# Fitting a helical minibinder to ribosomal protein bL25

The binder covered a patch of bL25, a protein of the large ribosomal subunit, here from a candidate-phyla bacterium. The patch combined strands, loops and a helix, mixing greasy side chains with charges and exposed backbone. Two binder helices lay across it.

Target sequence: METVKLDVQSRDVQTSVRDLRKSRVIPAVCYGQGEMSSLIKMDYQTFRRAYMKAGTSQLIDLSVDGKTPKKVLVHEMQHNSLSGAIEHVDFLMVNLKEAITAHIPVEIIGEAPAIKDFGGILNVVRDEITVKCLPLNLPAHINVDISGLNELSSAIHIENLQILEGVEFMDNPDDVVVIVNAPAKEEEIVAAPEEAIAEGAEAGEAAKVEDQAEEPAKEEKSD

Starting binder: HSEFDIPEDMDLREYHEMFLEIRRYYKERVRRVDDEGERDRIWDEMDRELQKLLNRYQRNQQQ

The predicted pose of the binder on its target:
Amino acid sequence: METVKLDVQSRDVQTSVRDLRKSRVIPAVCYGQGEMSSLIKMDYQTFRRAYMKAGTSQLIDLSVDGKTPKKVLVHEMQHNSLSGAIEHVDFLMVNLKEAITAHIPVEIIGEAPAIKDFGGILNVVRDEITVKCLPLNLPAHINVDISGLNELSSAIHIENLQILEGVEFMDNPDDVVVIVNAPAKEEEIVAAPEEAIAEGAEAGEAAKVEDQAEEPAKEEKSD
Amino acid sequence: HSEFDIPEDMDLREYHEMFLEIRRYYKERVRRVDDEGERDRIWDEMDRELQKLLNRYQRNQQQ
């Protein structure tokens, strides 16, 4: 497990945020259950480098004033709307002994024969999986191997995902993660019923034709 | 002038709730403003309120 380190300092609120910005220092807060919150500051480039490695899902060893590091996640960031520069950061302290619930992105790996050989379209129904685990067991992503999808309409469900040690999937095991759909022509036939399934479609079509004969310039009145 | 009435006594849970309430209030105010100088002043105001909260809690801890 790679751990990103970040050295920060506690800060004196008498120094203005403007002065911090001119010195290329970012003001931040660190908070979480079980520990006292703190007002901190950190070098802009040092934080940028740490964030490029950790994102919002990898733990950071946050060391305040050279003291024993705390395990944190980048919880929120605020940007200047015009320049895009980072204005303020929130760190969330995590308790390493308590499980957390997190949404982990899915990464599709492999090639599906149903797509390659049969022209199927991969439909990613869920791009994130909800997991519960200790913070140190938090995966960066969950691999979904589609090489076993040999036919149109084949799917991978939550229950089919590889079991990760120390990680509990919280989603319904019957939920579909990915599925190979037939080419769009069948979808068009079904989509026609967005009107046709309007049931009175034949009768409604006659009524709509009356409206549309009057309404080609005014179908925007459709509403 | 303080926008928040910080309790004389509070436990750790009350402290965290107040801290987050102050954070939410000022984050919302910053979102409504595009001017960098005014955003900086809003952040400065937040820092002062958070520092008052921190100081009050620390004094209670030491008794």

All structures and binding changes here were computed, and none was measured in the lab. Each mutant was compared with the parent sequence, the best design up to that point.

## 1. W43Y

W43Y made the binder a better predicted partner for the target. In the second helix, Trp43 had rested on the target's Val17, Gln78 and His88 and hydrogen-bonded to Glu87. Tyrosine gave up Gln78 but kept the rest and also packed against Glu87. A smaller aromatic ring with a hydroxyl may suit this partly polar spot. The substitution was carried forward.

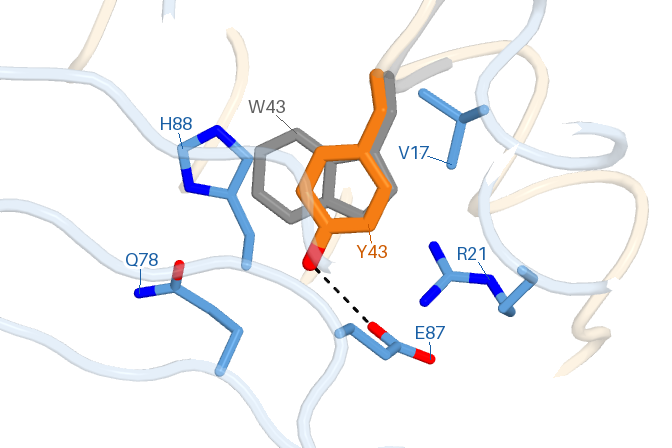
W43Y near the target's Val17, Glu87 and His88, with the old side chain gray, the new one orange and target residues blue. The close-ups each come from a single predicted structure, whose polar contacts are dashed; only those that persist from model to model count as bonds in the text.

## 2. L12Q

The L12Q mutant was predicted to bind about as well as the parent sequence. Leu12, in the first helix, had touched the target's Gly34. Glutamine kept that contact and added a backbone hydrogen bond, perhaps worth little where water could compete. Leucine stayed.

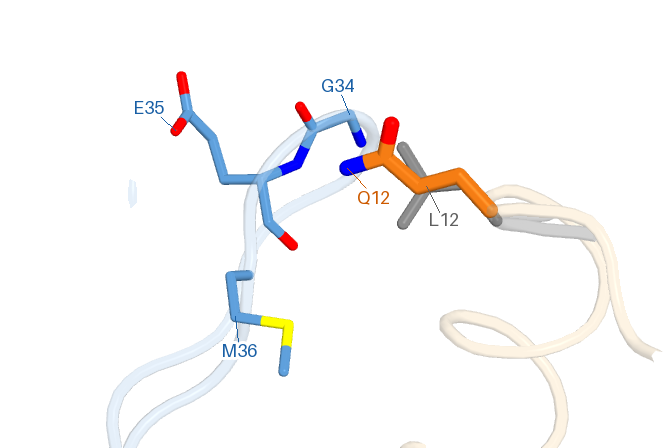
L12Q beside the target's Gly34, Glu35 and Met36.

## 3. R39M, D40N and D44N

Introduced together, R39M, D40N and D44N were a major setback for predicted binding. The binder's Arg39 had formed a salt bridge with the target's Glu87 and a hydrogen bond to the His79 backbone. Asp40 had paired with the target's Arg21, and Asp44 had bonded to the Val17 backbone. The mutant could not be placed reliably on the target. Removing these charges from the second helix plausibly undid its anchoring, though no single substitution could be blamed.

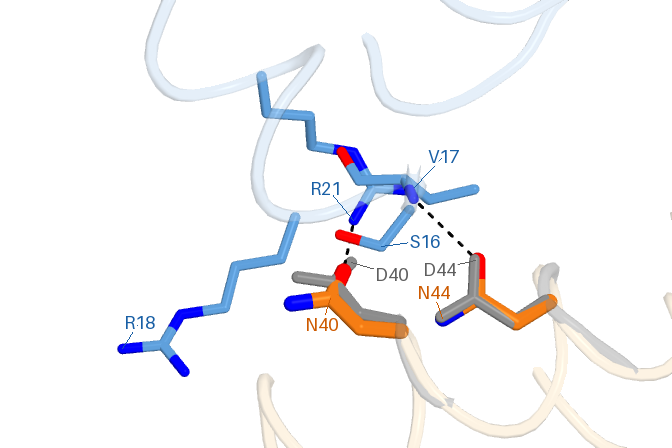
D40N and D44N near the target's Ser16, Val17, Arg18 and Arg21.

## 4. D47K and Q58P

Next came D47K with Q58P, and predicted binding was greatly diminished. The binder's Asp47 had paired with the target's Arg11, while Gln58 had leaned on Met36. Again no dependable arrangement emerged. Lysine would bring a long, positive side chain toward Arg11, and proline could disrupt the end of the second helix. Either might have been responsible.

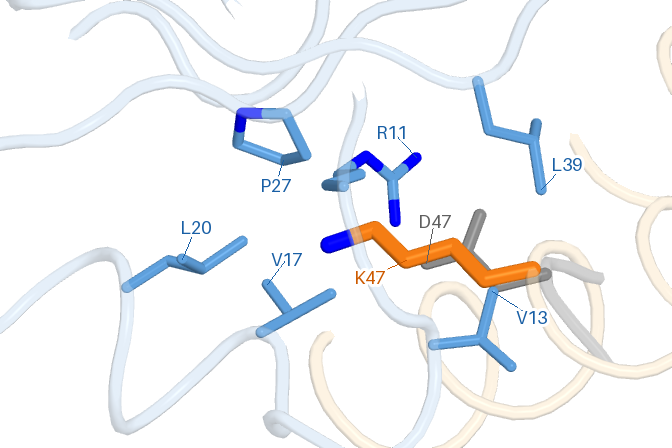
D47K laid onto the parent's pose, near the target's Arg11, Val13 and Val17.

## 5. L20A and Q58D

L20A and Q58D made the binder far worse in predicted binding. The binder's Leu20 had packed against the target's Tyr31, and alanine made no lasting contact. Asp58 only grazed the target's Met36, where glutamine had rested. Both shorter side chains withdrew from greasy surfaces, a plausible cause, but their effects were not separated.

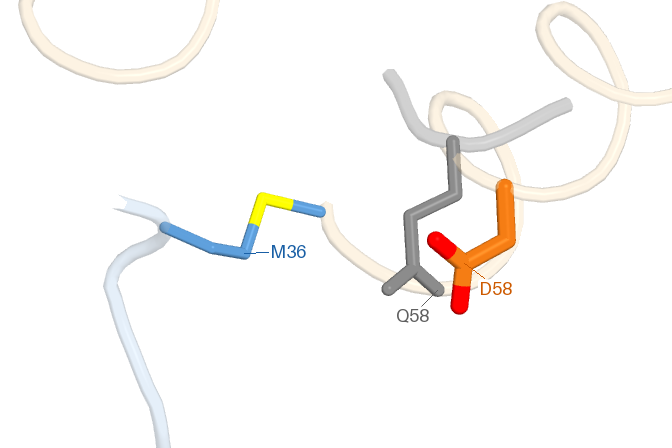
Q58D beside the target's Met36.

## 6. D40E and D47E

The D40E, D47E mutant was predicted to bind less avidly than the parent sequence. Both glutamates kept their salt bridges, to the target's Arg21 and Arg11 respectively, and added packing. Meanwhile, the binder's Arg23 and Lys27 reshuffled their partners. These contacts did not readily explain the decline, and keeping the charges was evidently not enough.

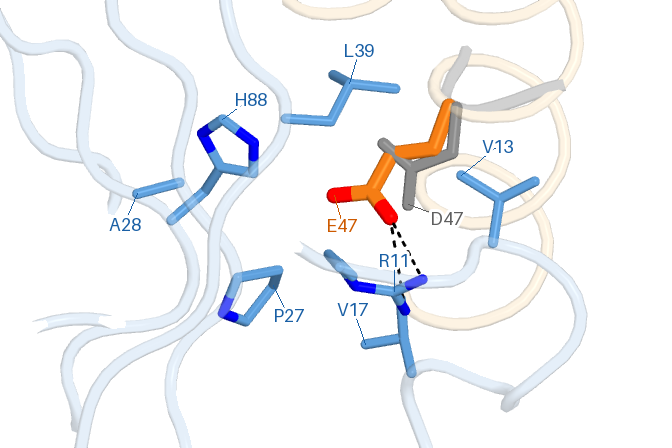
D47E among the target's Arg11, Val13, Val17 and Leu39.

## 7. K27N and L50Q

Introduced into this binder, K27N and L50Q were a setback for predicted binding. The binder's Lys27 had reached the target's Gln78 and His88 and formed a salt bridge with Asp90, whereas asparagine only hydrogen-bonded to Glu76. At binder position 50, glutamine lost leucine's contact with the target's Leu39. The missing charge, the missing hydrophobic packing, or both could have mattered.

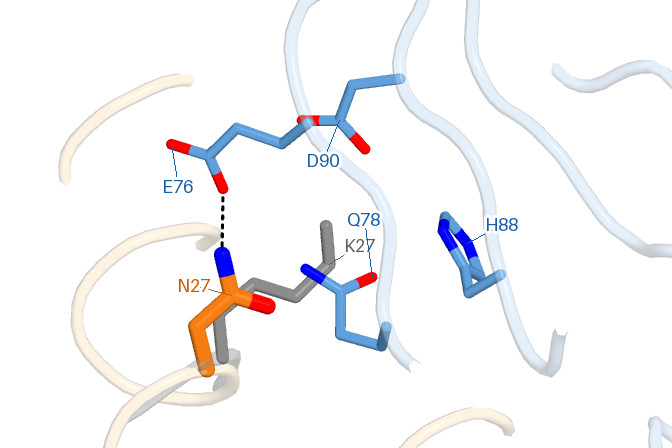
K27N facing the target's Glu76, Gln78, His88 and Asp90.

## 8. R29E and L54N

Here R29E and L54N were examined, and predicted binding was enhanced. Binder position 29 had no consistent target contact before or after. Leu54 had only brushed the target, but asparagine settled against Met36 and hydrogen-bonded to the Ser37 backbone. The binder's Lys27 also switched its salt bridge from the target's Asp90 to Glu76. The new hydrogen bond may have helped, though an indirect effect of Glu29 remained possible. Both substitutions entered the parent sequence.

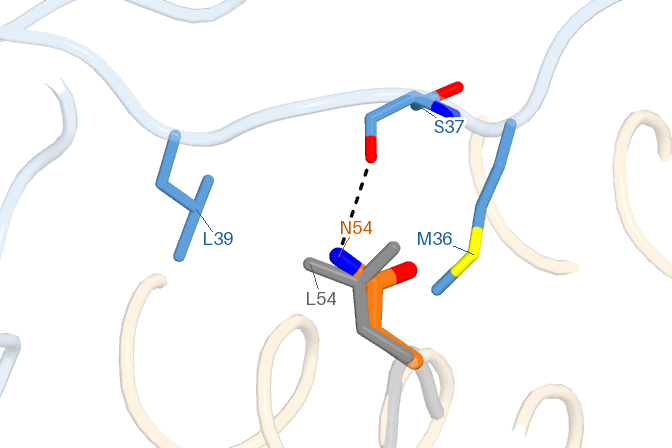
L54N beside the target's Met36, Ser37 and Leu39.

## 9. H16N, N54I and N55D

H16N, N54I and N55D together improved predicted binding. The binder's His16 had bonded to the backbone of the target's Gly32 and Glu35. Asparagine kept Glu35 and engaged both the backbone and side chain of Ser37, a natural role for a compact amide. Ile54 traded the recently gained hydrogen bond and Met36 contact for packing on the target's Leu39. Binder position 55 stayed off the interface. All three were carried forward, with the credit unresolved.

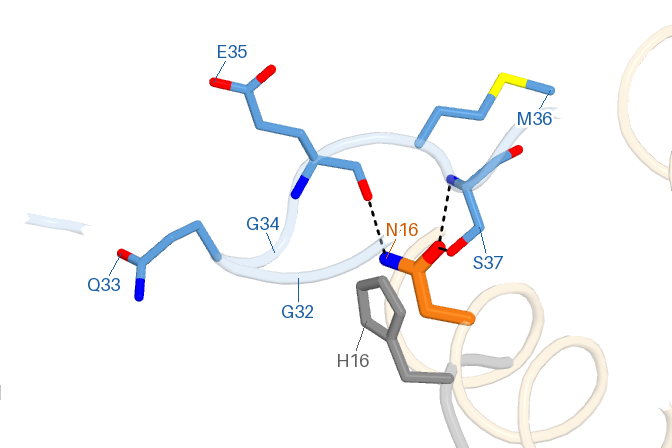
H16N along the target's loop from Gly32 to Ser37.

## 10. Y15A

The Y15A mutant was expected to bind about as well as the parent sequence. The binder's Tyr15 had covered the target's Met36 and Ser37 and bonded to the Ser37 backbone. Alanine retained only Met36. Neighbors may have compensated, since the binder's Asn16 reached the target's Gly32 and Phe19 regained Tyr31. Tyrosine stayed.

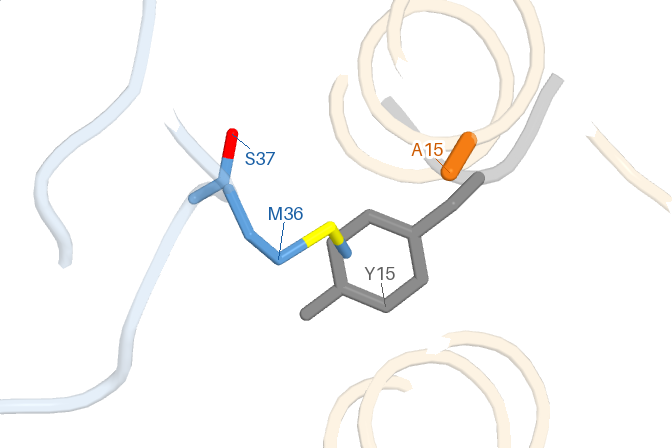
Y15A beside the target's Met36 and Ser37.

## 11. R23P

Introduced into the first helix, R23P was neutral for predicted binding. Arg23 had hydrogen-bonded to the target's Gln78 and His88 and paired with Asp90. Proline replaced all this with packing on Tyr31. The contacts did not explain that tolerance, and proline usually strains a helix, so the result deserved caution. Arginine stayed.

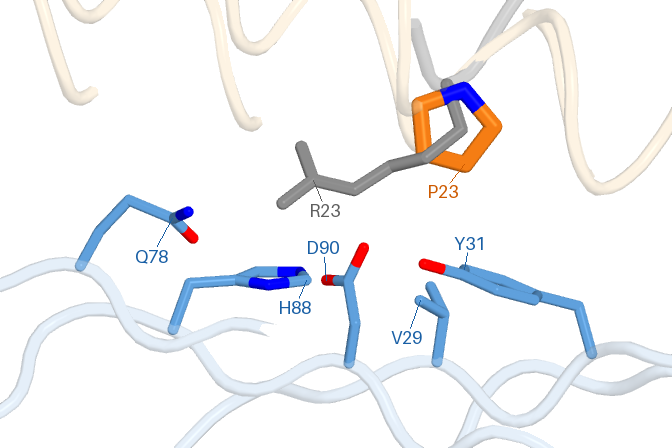
R23P near the target's Tyr31, Gln78, His88 and Asp90.

## 12. E3R and E36D

When E3R and E36D were examined, predicted binding was essentially unaffected. Binder position 3, in a loop, made no regular target contact with either residue. The shorter Asp36 kept glutamate's hydrogen bond to the target's Asn80, but lost the Arg21 salt bridge and sat near the similarly charged Glu87. The binder's Asp40 still paired with Arg21, which may have cushioned the loss. Neither substitution was kept.

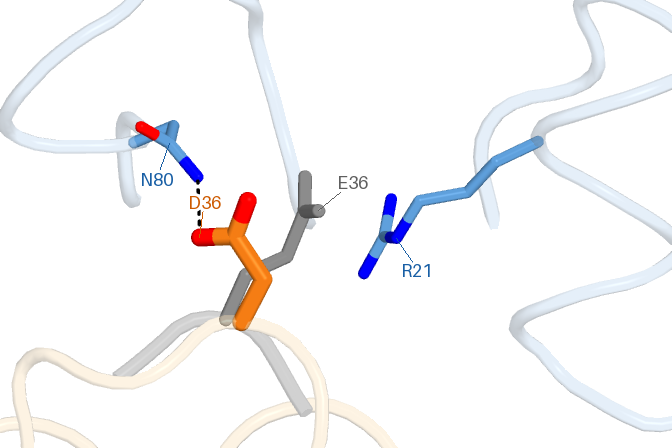
E36D near the target's Arg21 and Asn80.

## 13. D40E

D40E alone made no real difference to predicted binding. Glutamate preserved the salt bridge with the target's Arg21 and added packing on Arg18, so either acid seemed to fit. This pointed toward D47E, or the combination, as the trouble in mutant 6, although the parent sequence had since changed. Aspartate stayed.

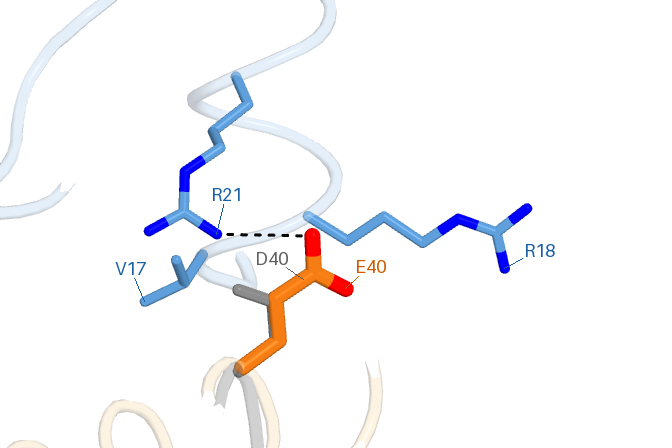
D40E near the target's Val17, Arg18 and Arg21.

## 14. N16L and D47Y

The N16L, D47Y mutant was predicted to bind less avidly than the parent sequence. The binder's Leu16 touched the target's Gly34 but could not reproduce asparagine's hydrogen bonds. Tyr47 gave up the salt bridge to the target's Arg11, spread across Arg11, Val13, Val17, Pro27 and His88, and bonded to His88. Broader contact did not rescue the pair, perhaps because loop bonds were lost or the ring was too bulky.

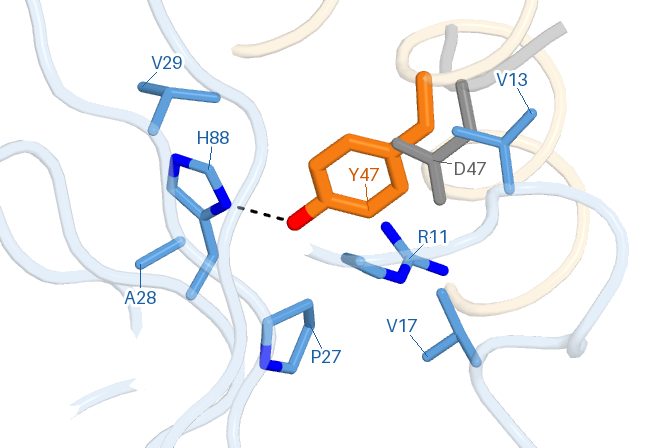
D47Y among the target's Arg11, Val13, Val17, Pro27 and His88.

## 15. E36D and D47A

Introduced together, E36D and D47A were neutral for predicted binding. The binder's Asp36 again lost the target's Arg21 while keeping Asn80. Ala47 surrendered the Arg11 salt bridge and only skimmed the surface, so that bridge appeared dispensable. Every larger residue tried at position 47 belonged to a poorer mutant, suggesting a size limit, though each came with another substitution. The parent sequence stood.

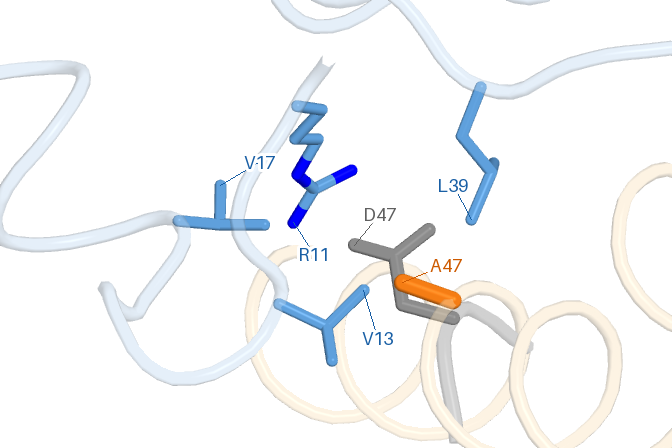
D47A near the target's Arg11, Val13, Val17 and Leu39.

## What this target wants

The best design was mutant 9, carrying H16N, R29E, W43Y, L54I and N55D. Its predicted binding was far better than the starting binder's, with a confidently modelled interface.

Final binder: HSEFDIPEDMDLREYNEMFLEIRRYYKEEVRRVDDEGERDRIYDEMDRELQKLIDRYQRNQQQ

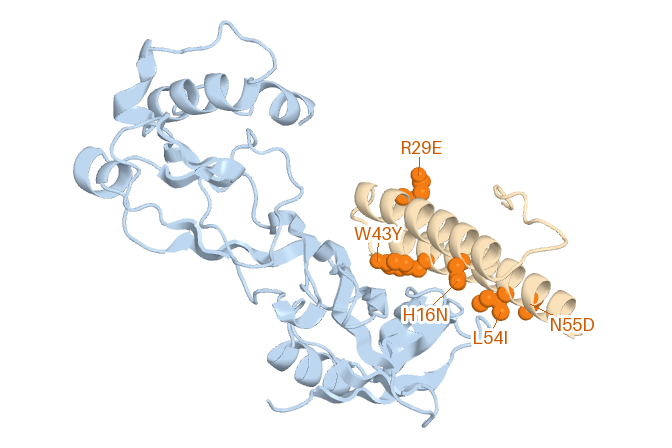
The final complex, with the target pale blue, the binder pale orange and side chains that differ from the start as orange spheres.

On the binder's first helix, the predictions favored a compact hydrogen-bonding residue at 16 for the target's Glu35 and Ser37, leucine at 20 against Tyr31, and lysine at 27 near Glu76 and Asp90. Binder positions 12, 15 and 23 were more forgiving than their contacts suggested.

On the second helix, they favored tyrosine over tryptophan at 43, against the target's Val17, Glu87 and His88, the only gain traced to a single substitution. They also favored arginine at 39 for the target's Glu87, an acid at 40 for Arg21, aspartate at 44 for the Val17 backbone, and a small residue at 47. The best design set Leu50 and Ile54 against the target's Leu39 and Gln58 against Met36, although asparagine also served at 54.

The predictions argued against neutralizing binder positions 39, 40 and 44 together, enlarging 47, trimming 20, making 50 polar, or putting proline or aspartate at 58. These warnings all came from combined substitutions, so each remained an inference about predicted binding.